Researcher: The target is the bacterial endoribonuclease YbeY: MPLLINDSNIKIKSINKTLLKKTLIKTMEYLNIENRHIDITFINDSQMKMLNRKYAKKNISTDVLSFSVEGYDKELLGNIFISLNYAKKNTFNNSNSLVKEVKILCIHGILHLLGYDHSNKKSEKVMFDLQEKLYEKFR

The starting antibody Fv, numbered sequentially along each chain, is: VH: QVQLVQSGAEVKKPGESVKVSCKASGYNFTDSYIHWVRQAPGQGLEWMGWIDPENDNTQYNEKFKGRVTITADKSTSTAYMELSSLRSEDTAVYYCARFSYSRTYWGQGTTVTVSS VL: DIQMTQSPSSLSASVGDRVTITCKASQNVFNNLAWYQQKPGKAPKLLISSGSRLASGVPSRFSGSGSGTDFTLTISSLQPEDFATYFCQQYFPGEHTFGQGTKVEIK

Here is the predicted structure of the unmutated complex.
Amino acid sequence: MPLLINDSNIKIKSINKTLLKKTLIKTMEYLNIENRHIDITFINDSQMKMLNRKYAKKNISTDVLSFSVEGYDKELLGNIFISLNYAKKNTFNNSNSLVKEVKILCIHGILHLLGYDHSNKKSEKVMFDLQEKLYEKFR
Amino acid sequence: QVQLVQSGAEVKKPGESVKVSCKASGYNFTDSYIHWVRQAPGQGLEWMGWIDPENDNTQYNEKFKGRVTITADKSTSTAYMELSSLRSEDTAVYYCARFSYSRTYWGQGTTVTVSS
Amino acid sequence: DIQMTQSPSSLSASVGDRVTITCKASQNVFNNLAWYQQKPGKAPKLLISSGSRLASGVPSRFSGSGSGTDFTLTISSLQPEDFATYFCQQYFPGEHTFGQGTKVEIK
């Protein structure tokens, strides 16, 4: 399986994992990374804060954190950690469903693993345009 | 099918060095890290380090820093682990391994005995 | 460097028993944890990766659970071929470490 959605740490009760996985696998196929593996884990705010403090010397968003894994399996592209709490907050702020927010965060994390960033306006536009395209194409 | 075939058993004296080989077959050698793990008699597994054969990058267990060197030869698809300044505590079975998300592949092990 | 502590160090069980082995990490490794089985004179065999992912060809009586610092390997109904030593391994970025092992013996 090229994609693991791990909710054993924090359960995602209101989201169909099978449908989420299907959307993300199609996204990976479009990005030509279907032969790689990605681990997605839902975490609480305390865990996100700890990861940001220890590993995020980069300017990484507090709602999703991505990092590559070296030294175990070259087939594993990396790990994506998603704050479910921040996803819920975003639904209040932008009127999106929780499912939409989680899909967007997962796609965002995948693009970070591929080297996209939003450190300036040009890279931000490139990354977010692609992110929106992928969401709309495989929603 | 993926295979890792290691060199034969070695008997060494304290202060000597040993170099164990690990010949890989059944896959593209540069597609995976090669790990070295040892196991002393009746003891657990101890990770020694890895090499990326594509670029020769390595990472070592700090315990062995200064004594262990891991190398790879792409032309022969062979990884090597050299341990210097041997002590009796280095008596162990030494494994090379390819770790994968769904499966691992291990060499048959190389027994290194360090005795005076 | 992340220390891995297994409990118990050994246990005795009968065929058909439910067996539970735990592994504690000194730091949060999230789900970057594997379980291995090793029989005497043999190299280790992967059972579980990512804390809970069953490896290829491993019987479904094996399961892994937990995340962060506390992990569990469960054998739901012990079989004669399951008498072995079991190791956890963390592979969070940095140095990798194994637990000290748990020997499962026939009662």
């Amino acid at each position: 399986m090229p994609l693991l959605i791990n909710d054993s740490n924090i359960k995602i009760k209101s989201i169909n994992k099978t449908l989420l996985k299907k959307t993300l696998i199609k996204t990976m196929e479009y990005l030509n990374i279907e032969n790689r593996h990605i681990d997605i884990t839902f975490i609480n705010d305390s865990q996100m804060k700890m990861l940001n403090r220890k590993y995020a010397k980069k300017n990484i968003s507090t709602d999703v954190l991505s990092f590559s894994v070296e030294g175990y399996d070259k087939e594993l592209l990396g790990n994506i950690f998603i704050s479910l709490n921040y996803a819920k907050k975003n639904t209040f702020n932008n009127s999106n469903s929780l499912v939409k927010e989680v899909k967007i965060l997962c796609i965002h994390g995948i693009l970070h693993l591929l080297g996209y960033d939003h450190s300036n306006k040009k890279s931000e536009k490139v990354m977010f345009d692609l992110q929106e395209k992928l969401y709309e194409k495989f929603r | 099918q993926v295979q890792l075939v290691q060199s034969g058993a070695e008997v060494k004296k304290p202060g000597e060095s040993v170099k164990v080989s690990c010949k890989a077959s059944g896959y593209n050698f540069t597609d995976s890290y090669i790990h070295w793990v040892r196991q002393a008699p009746g003891q657990g597994l101890e990770w020694m380090g890895w090499i990326d054969p594509e670029n020769d990058n390595t990472q070592y267990n700090e315990k062995f820093k200064g004594r262990v060197t891991i190398t790879a030869d792409k032309s022969t698809s062979t990884a090597y682990m050299e341990l210097s300044s041997l002590r009796s505590e280095d008596t162990a079975v030494y494994y090379c391994a390819r770790f994968s998300y769904s499966r691992t592949y291990w060499g048959q092990g190389t027994t290194v005995t360090v005795s005076s | 460097d992340i220390q891995m502590t297994q409990s118990p160090s050994s246990l005795s069980a009968s065929v058909g028993d439910r067996v539970t082995i735990t592994c504690k990490a000194s730091q949060n490794v999230f789900n970057n944890l594997a379980w291995y089985q090793q029989k005497p004179g043999k190299a280790p065999k992967l059972l579980i990766s990512s804390g809970s992912r069953l490896a290829s060809g491993v019987p479904s009586r094996f399961s892994g659970s937990g995340s962060g610092t506390d992990f569990t390997l469960t054998i739901s109904s012990l079989q004669p071929e399951d008498f072995a030593t079991y190791f956890c391994q963390q592979y969070f970025p940095g140095e990798h470490t194994f637990g000290q092992g748990t020997k499962v013996e026939i009662k």

Modeller: Every structure and outcome here comes from computational prediction of the interface, not from measurement.

Researcher: The first candidate pairs heavy-chain Y101F with light-chain F30M. What do the original residues touch, and what happens?

Modeller: Heavy-chain Tyr101 rests on target His37 and hydrogen-bonds to Asp39, while light-chain Phe30 covers target Ile43, Gln47, Met50, Leu51 and Phe81. Predicted affinity is about the same, so the starting design remains the current lead. Phe101 loses the Asp39 bond, and Met30 shifts toward target Tyr55 and Phe67, perhaps trading one hydrophobic patch for another.

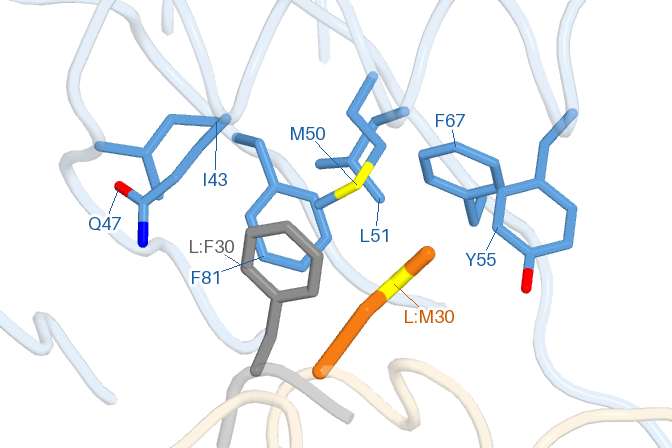
Light-chain F30M is shown near target Leu51, Tyr55, Phe67 and Phe81, with the old side chain gray, the new one orange and target residues blue. Only one of the repeated predictions is pictured each time, with dashes for its possible hydrogen bonds; the text goes by what most predictions agree on, which may be fewer bonds.

Researcher: What about heavy-chain Y101Q, replacing that same CDR-H3 tyrosine beside target His37 and Asp39?

Modeller: It is predicted to be harmless, but brings no gain and is not kept. Gln101 hydrogen-bonds to target Asp73 and touches Leu76, while light-chain Arg53 forms a salt bridge with target Asp39. These contacts may compensate for the tyrosine's.

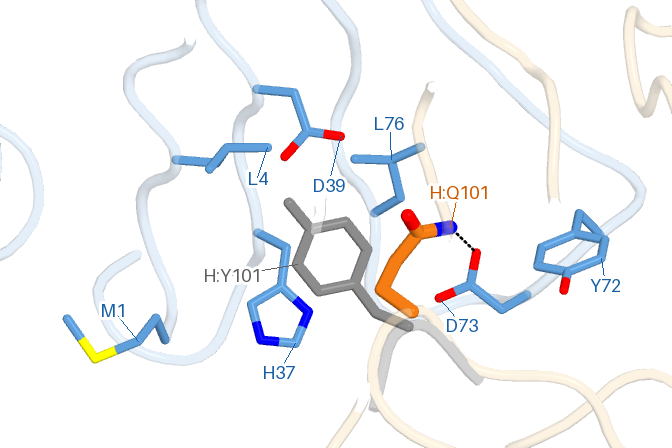
Heavy-chain Y101Q is shown with target His37, Asp39, Asp73 and Leu76.

Researcher: And heavy-chain S100G with Y101I?

Modeller: Ser100 only grazes target Tyr72, Asp73 and Glu75, and Tyr101 holds target His37 and Asp39. This candidate is predicted to bind better and becomes the current lead. Ile101 nestles among target His37, Tyr72 and Leu76, while light-chain Asn31 and Arg53 take over target Asp39. Glycine may help the loop seat the branched hydrophobic side chain, though neither substitution can be credited alone.

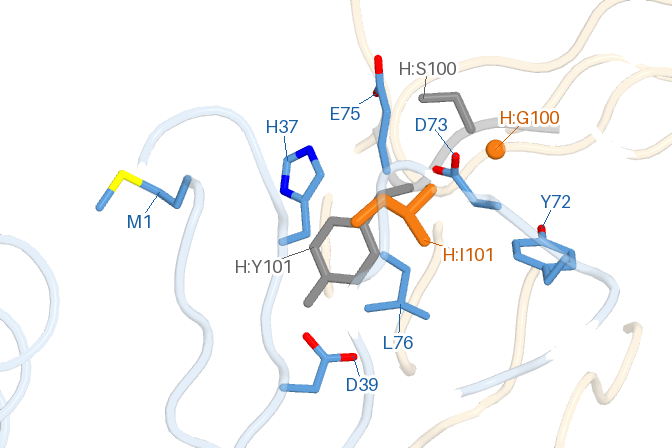
Heavy-chain S100G and Y101I are shown with target His37, Asp39, Tyr72 and Leu76.

Researcher: How do heavy-chain Y33I and I101F fare with light-chain Y91P?

Modeller: Heavy-chain Tyr33 lies along the target loop from Glu70 to Lys74, and both heavy-chain Ile101 and light-chain Tyr91 touch target Tyr72. Predicted affinity is far lower, and the current lead stands. No reliable bound arrangement emerges, so there are no new contacts to describe. Removing two rings around that loop may be responsible.

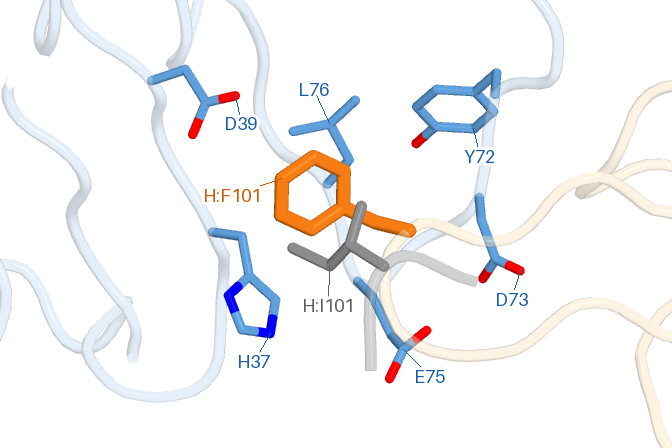
Heavy-chain I101F is shown with target His37, Tyr72 and Leu76.

Researcher: What does light-chain H96F do?

Modeller: His96, in CDR-L3, sits against target Gly71 and Tyr72. The substitution is predicted to be helpful and is carried forward. Phe96 keeps both contacts and adds target Val69. A larger, nonpolar ring probably suits the valine and tyrosine better than polar histidine does.

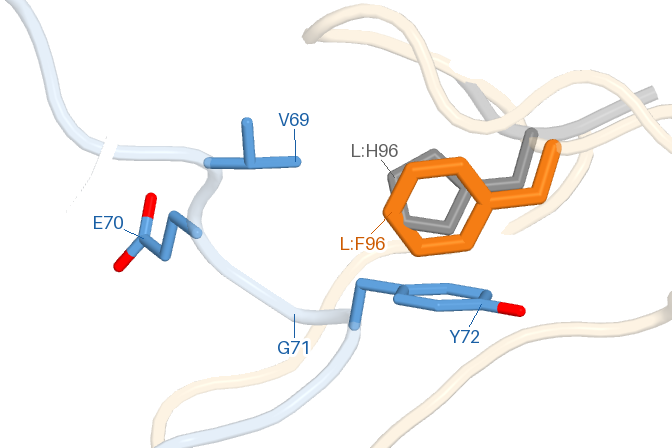
Light-chain H96F is shown with target Val69, Gly71 and Tyr72.

Researcher: Suppose heavy-chain Y33F comes with light-chain F30K.

Modeller: Tyr33 hydrogen-bonds to the backbone of target Gly71 and lines that loop, while Phe30 covers the patch around target Leu51. The pair is predicted to bind far worse and is dropped. Phe33 loses the hydrogen bond and its contact with target Asp73, and Lys30 lies against target Leu51, Phe67 and Phe81. A charge among those hydrophobic residues is plausibly costly, but either substitution could contribute.

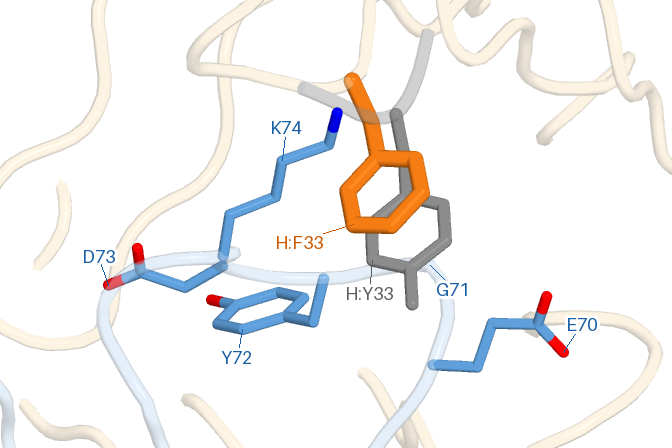
Heavy-chain Y33F is shown along target Glu70 to Lys74.

Researcher: What about light-chain F30P and F92G?

Modeller: Phe30 covers that same patch, and Phe92 leans on target Tyr55 and Phe67. Predicted affinity hardly moves, so neither is adopted. Pro30 now meets target Tyr55, Phe67 and Phe81, while Gly92 only brushes target Val69. Proline may partly fill the space that Phe92 vacates.

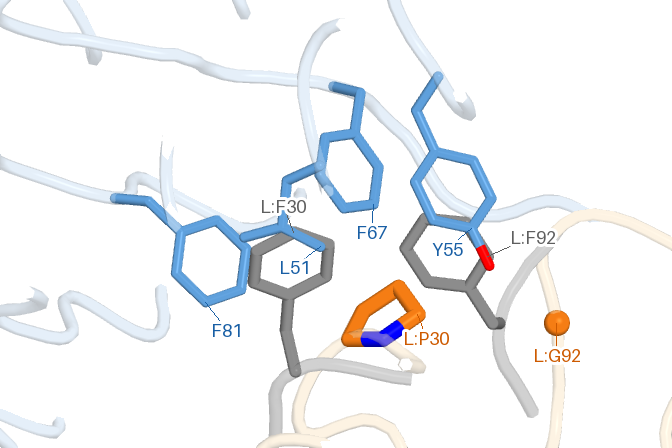
Light-chain F30P and F92G are shown near target Tyr55, Phe67 and Phe81, with the old binder overlaid on the new pose.

Researcher: And light-chain Y91H alone?

Modeller: Tyr91 presses against target Tyr72. The histidine version is a poorer predicted binder, so tyrosine stays. His91 still touches Tyr72, and the contacts do not explain the decline. Its smaller, more polar ring may fit less snugly.

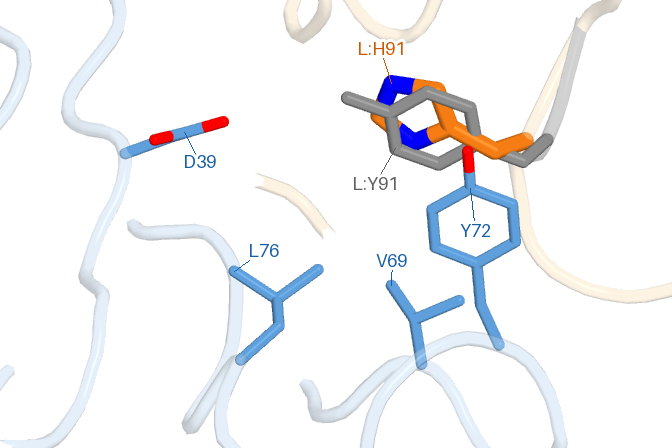
Light-chain Y91H is shown with target Val69, Tyr72 and Leu76.

Researcher: What comes of light-chain N28D with F30T, both in CDR-L1?

Modeller: Asn28 scarcely reaches target Gln47, while Phe30 spans the patch including target Ile43, Leu51 and Phe81. Together they are predicted to be harmless, leaving the current lead unchanged. Asp28 picks up target Met50, and Thr30 retains target Leu51 and Phe81. This patch apparently does not require a ring at position 30.

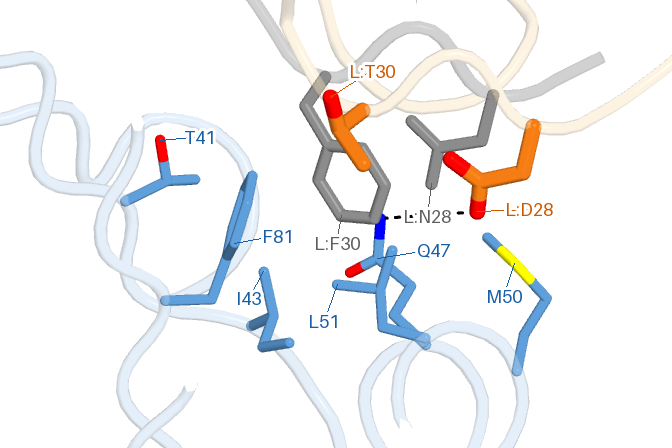
Light-chain N28D and F30T are shown with target Gln47, Met50, Leu51 and Phe81.

Researcher: How about heavy-chain E54Y with light-chain F30L and N32S?

Modeller: Glu54 forms a salt bridge with target Lys74, Phe30 occupies its hydrophobic patch, and Asn32 hydrogen-bonds to target Asn79. Predicted affinity is lower, and the candidate is set aside. Leu30 still meets target Leu51 and Phe81 and adds Phe67, but Tyr54 and Ser32 make little contact. The lost polar interactions are a likely cause, though none is isolated.

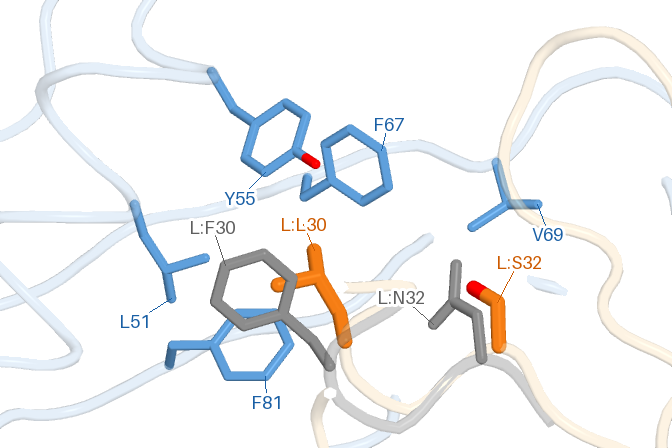
Light-chain F30L and N32S are shown near target Leu51, Phe67, Val69 and Phe81, with the old binder overlaid on the new pose.

Researcher: What happens with heavy-chain D31M and Y33D, in CDR-H1?

Modeller: Asp31 just skims target Lys74, whereas Tyr33 runs along target Gly71 to Lys74. This candidate is predicted to bind worse and is not kept. Met31 remains peripheral. Asp33 preserves the backbone hydrogen bond but touches only Gly71, and light-chain Tyr36 loses its bond to target Tyr72. The hydrogen bond alone seems unable to replace the ring's broad contact.

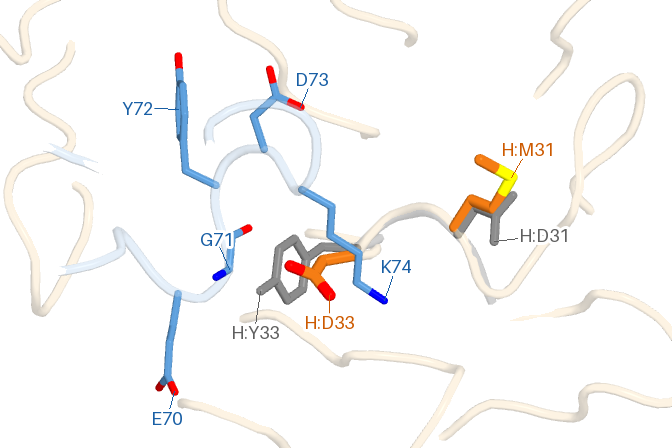
Heavy-chain D31M and Y33D are shown along target Glu70 to Lys74.

Researcher: And heavy-chain D52N with N57K, in CDR-H2?

Modeller: Asp52 pairs with the charge of target Lys74, while Asn57 hardly engages target Glu70. Predicted affinity is higher, making this the current lead. Asn52 has no consistent partner, but Lys57 forms a salt bridge with Glu70. A more positive CDR-H2 may suit this acidic stretch of the target, and both substitutions push that way. Heavy-chain Tyr33 loses its bond to target Gly71, suggesting that bond is dispensable.

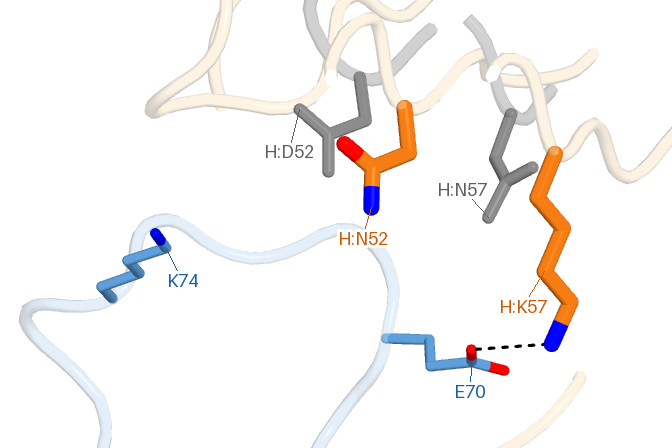
Heavy-chain D52N and N57K are shown with target Glu70 and Lys74.

Researcher: What about heavy-chain F99V with light-chain Y91D?

Modeller: Both original rings contact target Tyr72, and Phe99 makes a backbone-to-backbone hydrogen bond with target Asp73. The combination is predicted to be harmful, so both rings stay. Val99 keeps those contacts, and Asp91 even adds a hydrogen bond to Tyr72. The contacts alone do not account for this, but smaller side chains and a partly buried charge may enclose Tyr72 less favorably.

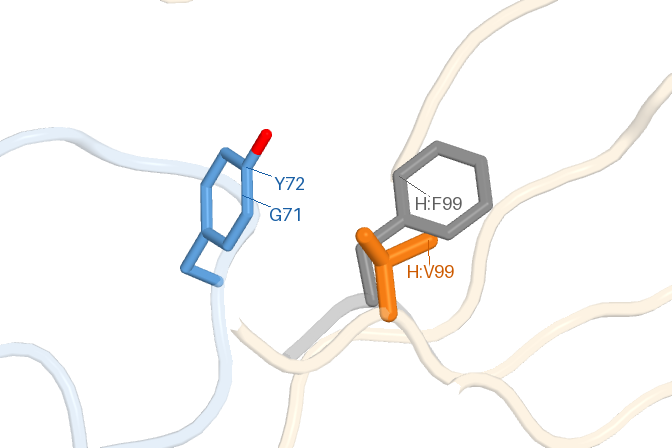
Heavy-chain F99V is shown with target Gly71 and Tyr72.

Researcher: How do heavy-chain H35D and W50H do alongside light-chain N31S?

Modeller: His35 hydrogen-bonds to the backbone of target Gly71, Trp50 lies over target Glu70 and Gly71, and Asn31 touches target Asn6. The result is a better predicted binder and becomes the current lead. Asp35 largely lets go of Gly71, His50 keeps the tryptophan's partners, and Ser31 hydrogen-bonds to target Asp39. Light-chain Tyr91 and Phe96 also gain target Leu76 and Val69, respectively. Smaller side chains may let the target settle closer, but the credit belongs to the set.

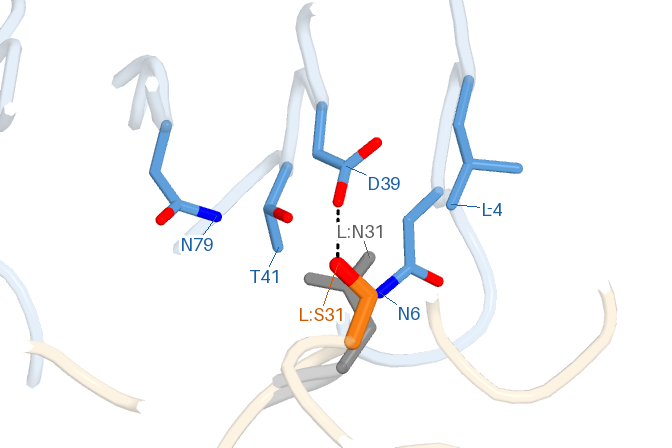
Light-chain N31S is shown with target Asn6, Asp39 and Thr41.

Researcher: What does light-chain Y91F do?

Modeller: Tyr91 now touches both target Tyr72 and Leu76. Without its hydroxyl, predicted affinity is lower, and tyrosine is retained. Phe91 keeps Tyr72 but loses Leu76, and light-chain Ser31 and Ser67 lose their bonds to target Asp39 and Asn6. The hydroxyl may help position the light chain, although it has no evident hydrogen bond to the target.

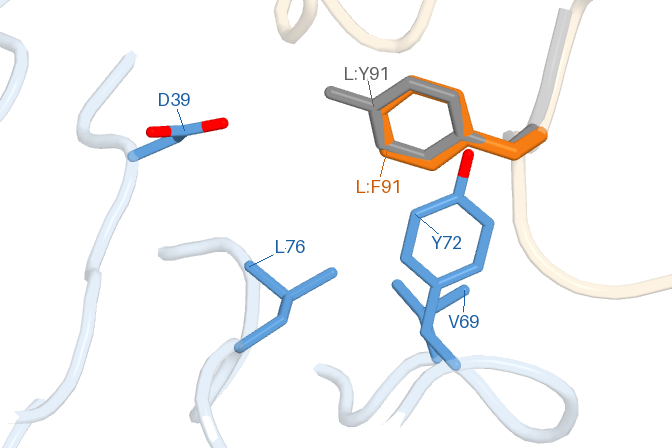
Light-chain Y91F is shown with target Asp39, Tyr72 and Leu76.

Researcher: And light-chain R53I, in CDR-L2?

Modeller: Arg53 hydrogen-bonds to target His37 and forms a salt bridge with Asp39. Predicted binding is essentially unchanged, and the current lead stands. Ile53 only grazes target Met1 and His37, while the backbone of heavy-chain Ile101 gains a hydrogen bond to target Glu75. The salt bridge may add little because Asp39 has other light-chain partners.

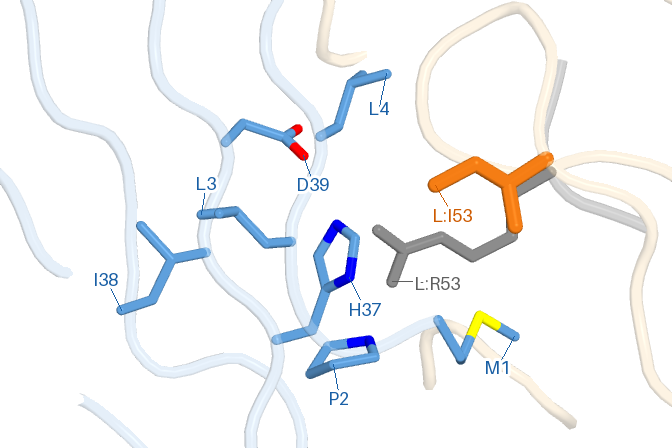
Light-chain R53I is shown with target Met1, His37 and Asp39.

Researcher: Which design comes out best overall?

Modeller: It carries heavy-chain H35D, W50H, D52N, N57K, S100G and Y101I, with light-chain N31S and H96F, and is predicted to bind far better than the start. Its sequence is: VH: QVQLVQSGAEVKKPGESVKVSCKASGYNFTDSYIDWVRQAPGQGLEWMGHINPENDKTQYNEKFKGRVTITADKSTSTAYMELSSLRSEDTAVYYCARFGISRTYWGQGTTVTVSS VL: DIQMTQSPSSLSASVGDRVTITCKASQNVFSNLAWYQQKPGKAPKLLISSGSRLASGVPSRFSGSGSGTDFTLTISSLQPEDFATYFCQQYFPGEFTFGQGTKVEIK

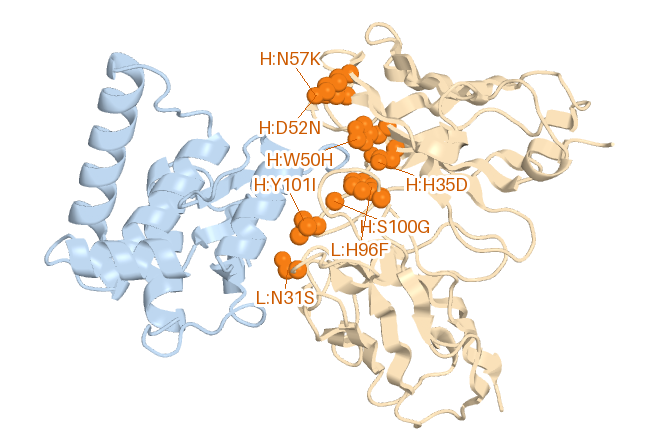
The whole final complex is shown with the target pale blue, the binder pale orange and side chains that differ from the start as orange spheres.

Researcher: What does this target want from a binder?

Modeller: The predictions favor a close, largely aromatic enclosure of the target loop around Tyr72, supplied by heavy-chain Tyr33 and Phe99 and light-chain Tyr91 and Phe96. The clearest evidence is in the light chain, where phenylalanine beats histidine at 96, and tyrosine beats both histidine and phenylalanine at 91. Beside them, the predictions favor hydrophobic heavy-chain Ile101, paired with Gly100, against target His37 and Leu76.

The favored design also gives the target's acidic residues partners: heavy-chain Lys57 for Glu70, heavy-chain Arg98 for Asp73, and the small hydroxyl side chains of light-chain Ser31 and Ser50 for Asp39. Not every salt bridge is needed, since light-chain Arg53 appears replaceable. Light-chain Phe30 and Phe92 cover the patch around target Leu51 and Phe81, yet candidates with methionine, proline or threonine at 30 hold their predicted affinity.

The predictions argue against replacing light-chain Tyr91. With less certainty, because these substitutions come in combinations, they also disfavor replacing heavy-chain Tyr33, shrinking heavy-chain Phe99, putting lysine at light-chain 30, and giving up heavy-chain Glu54 together with light-chain Asn32.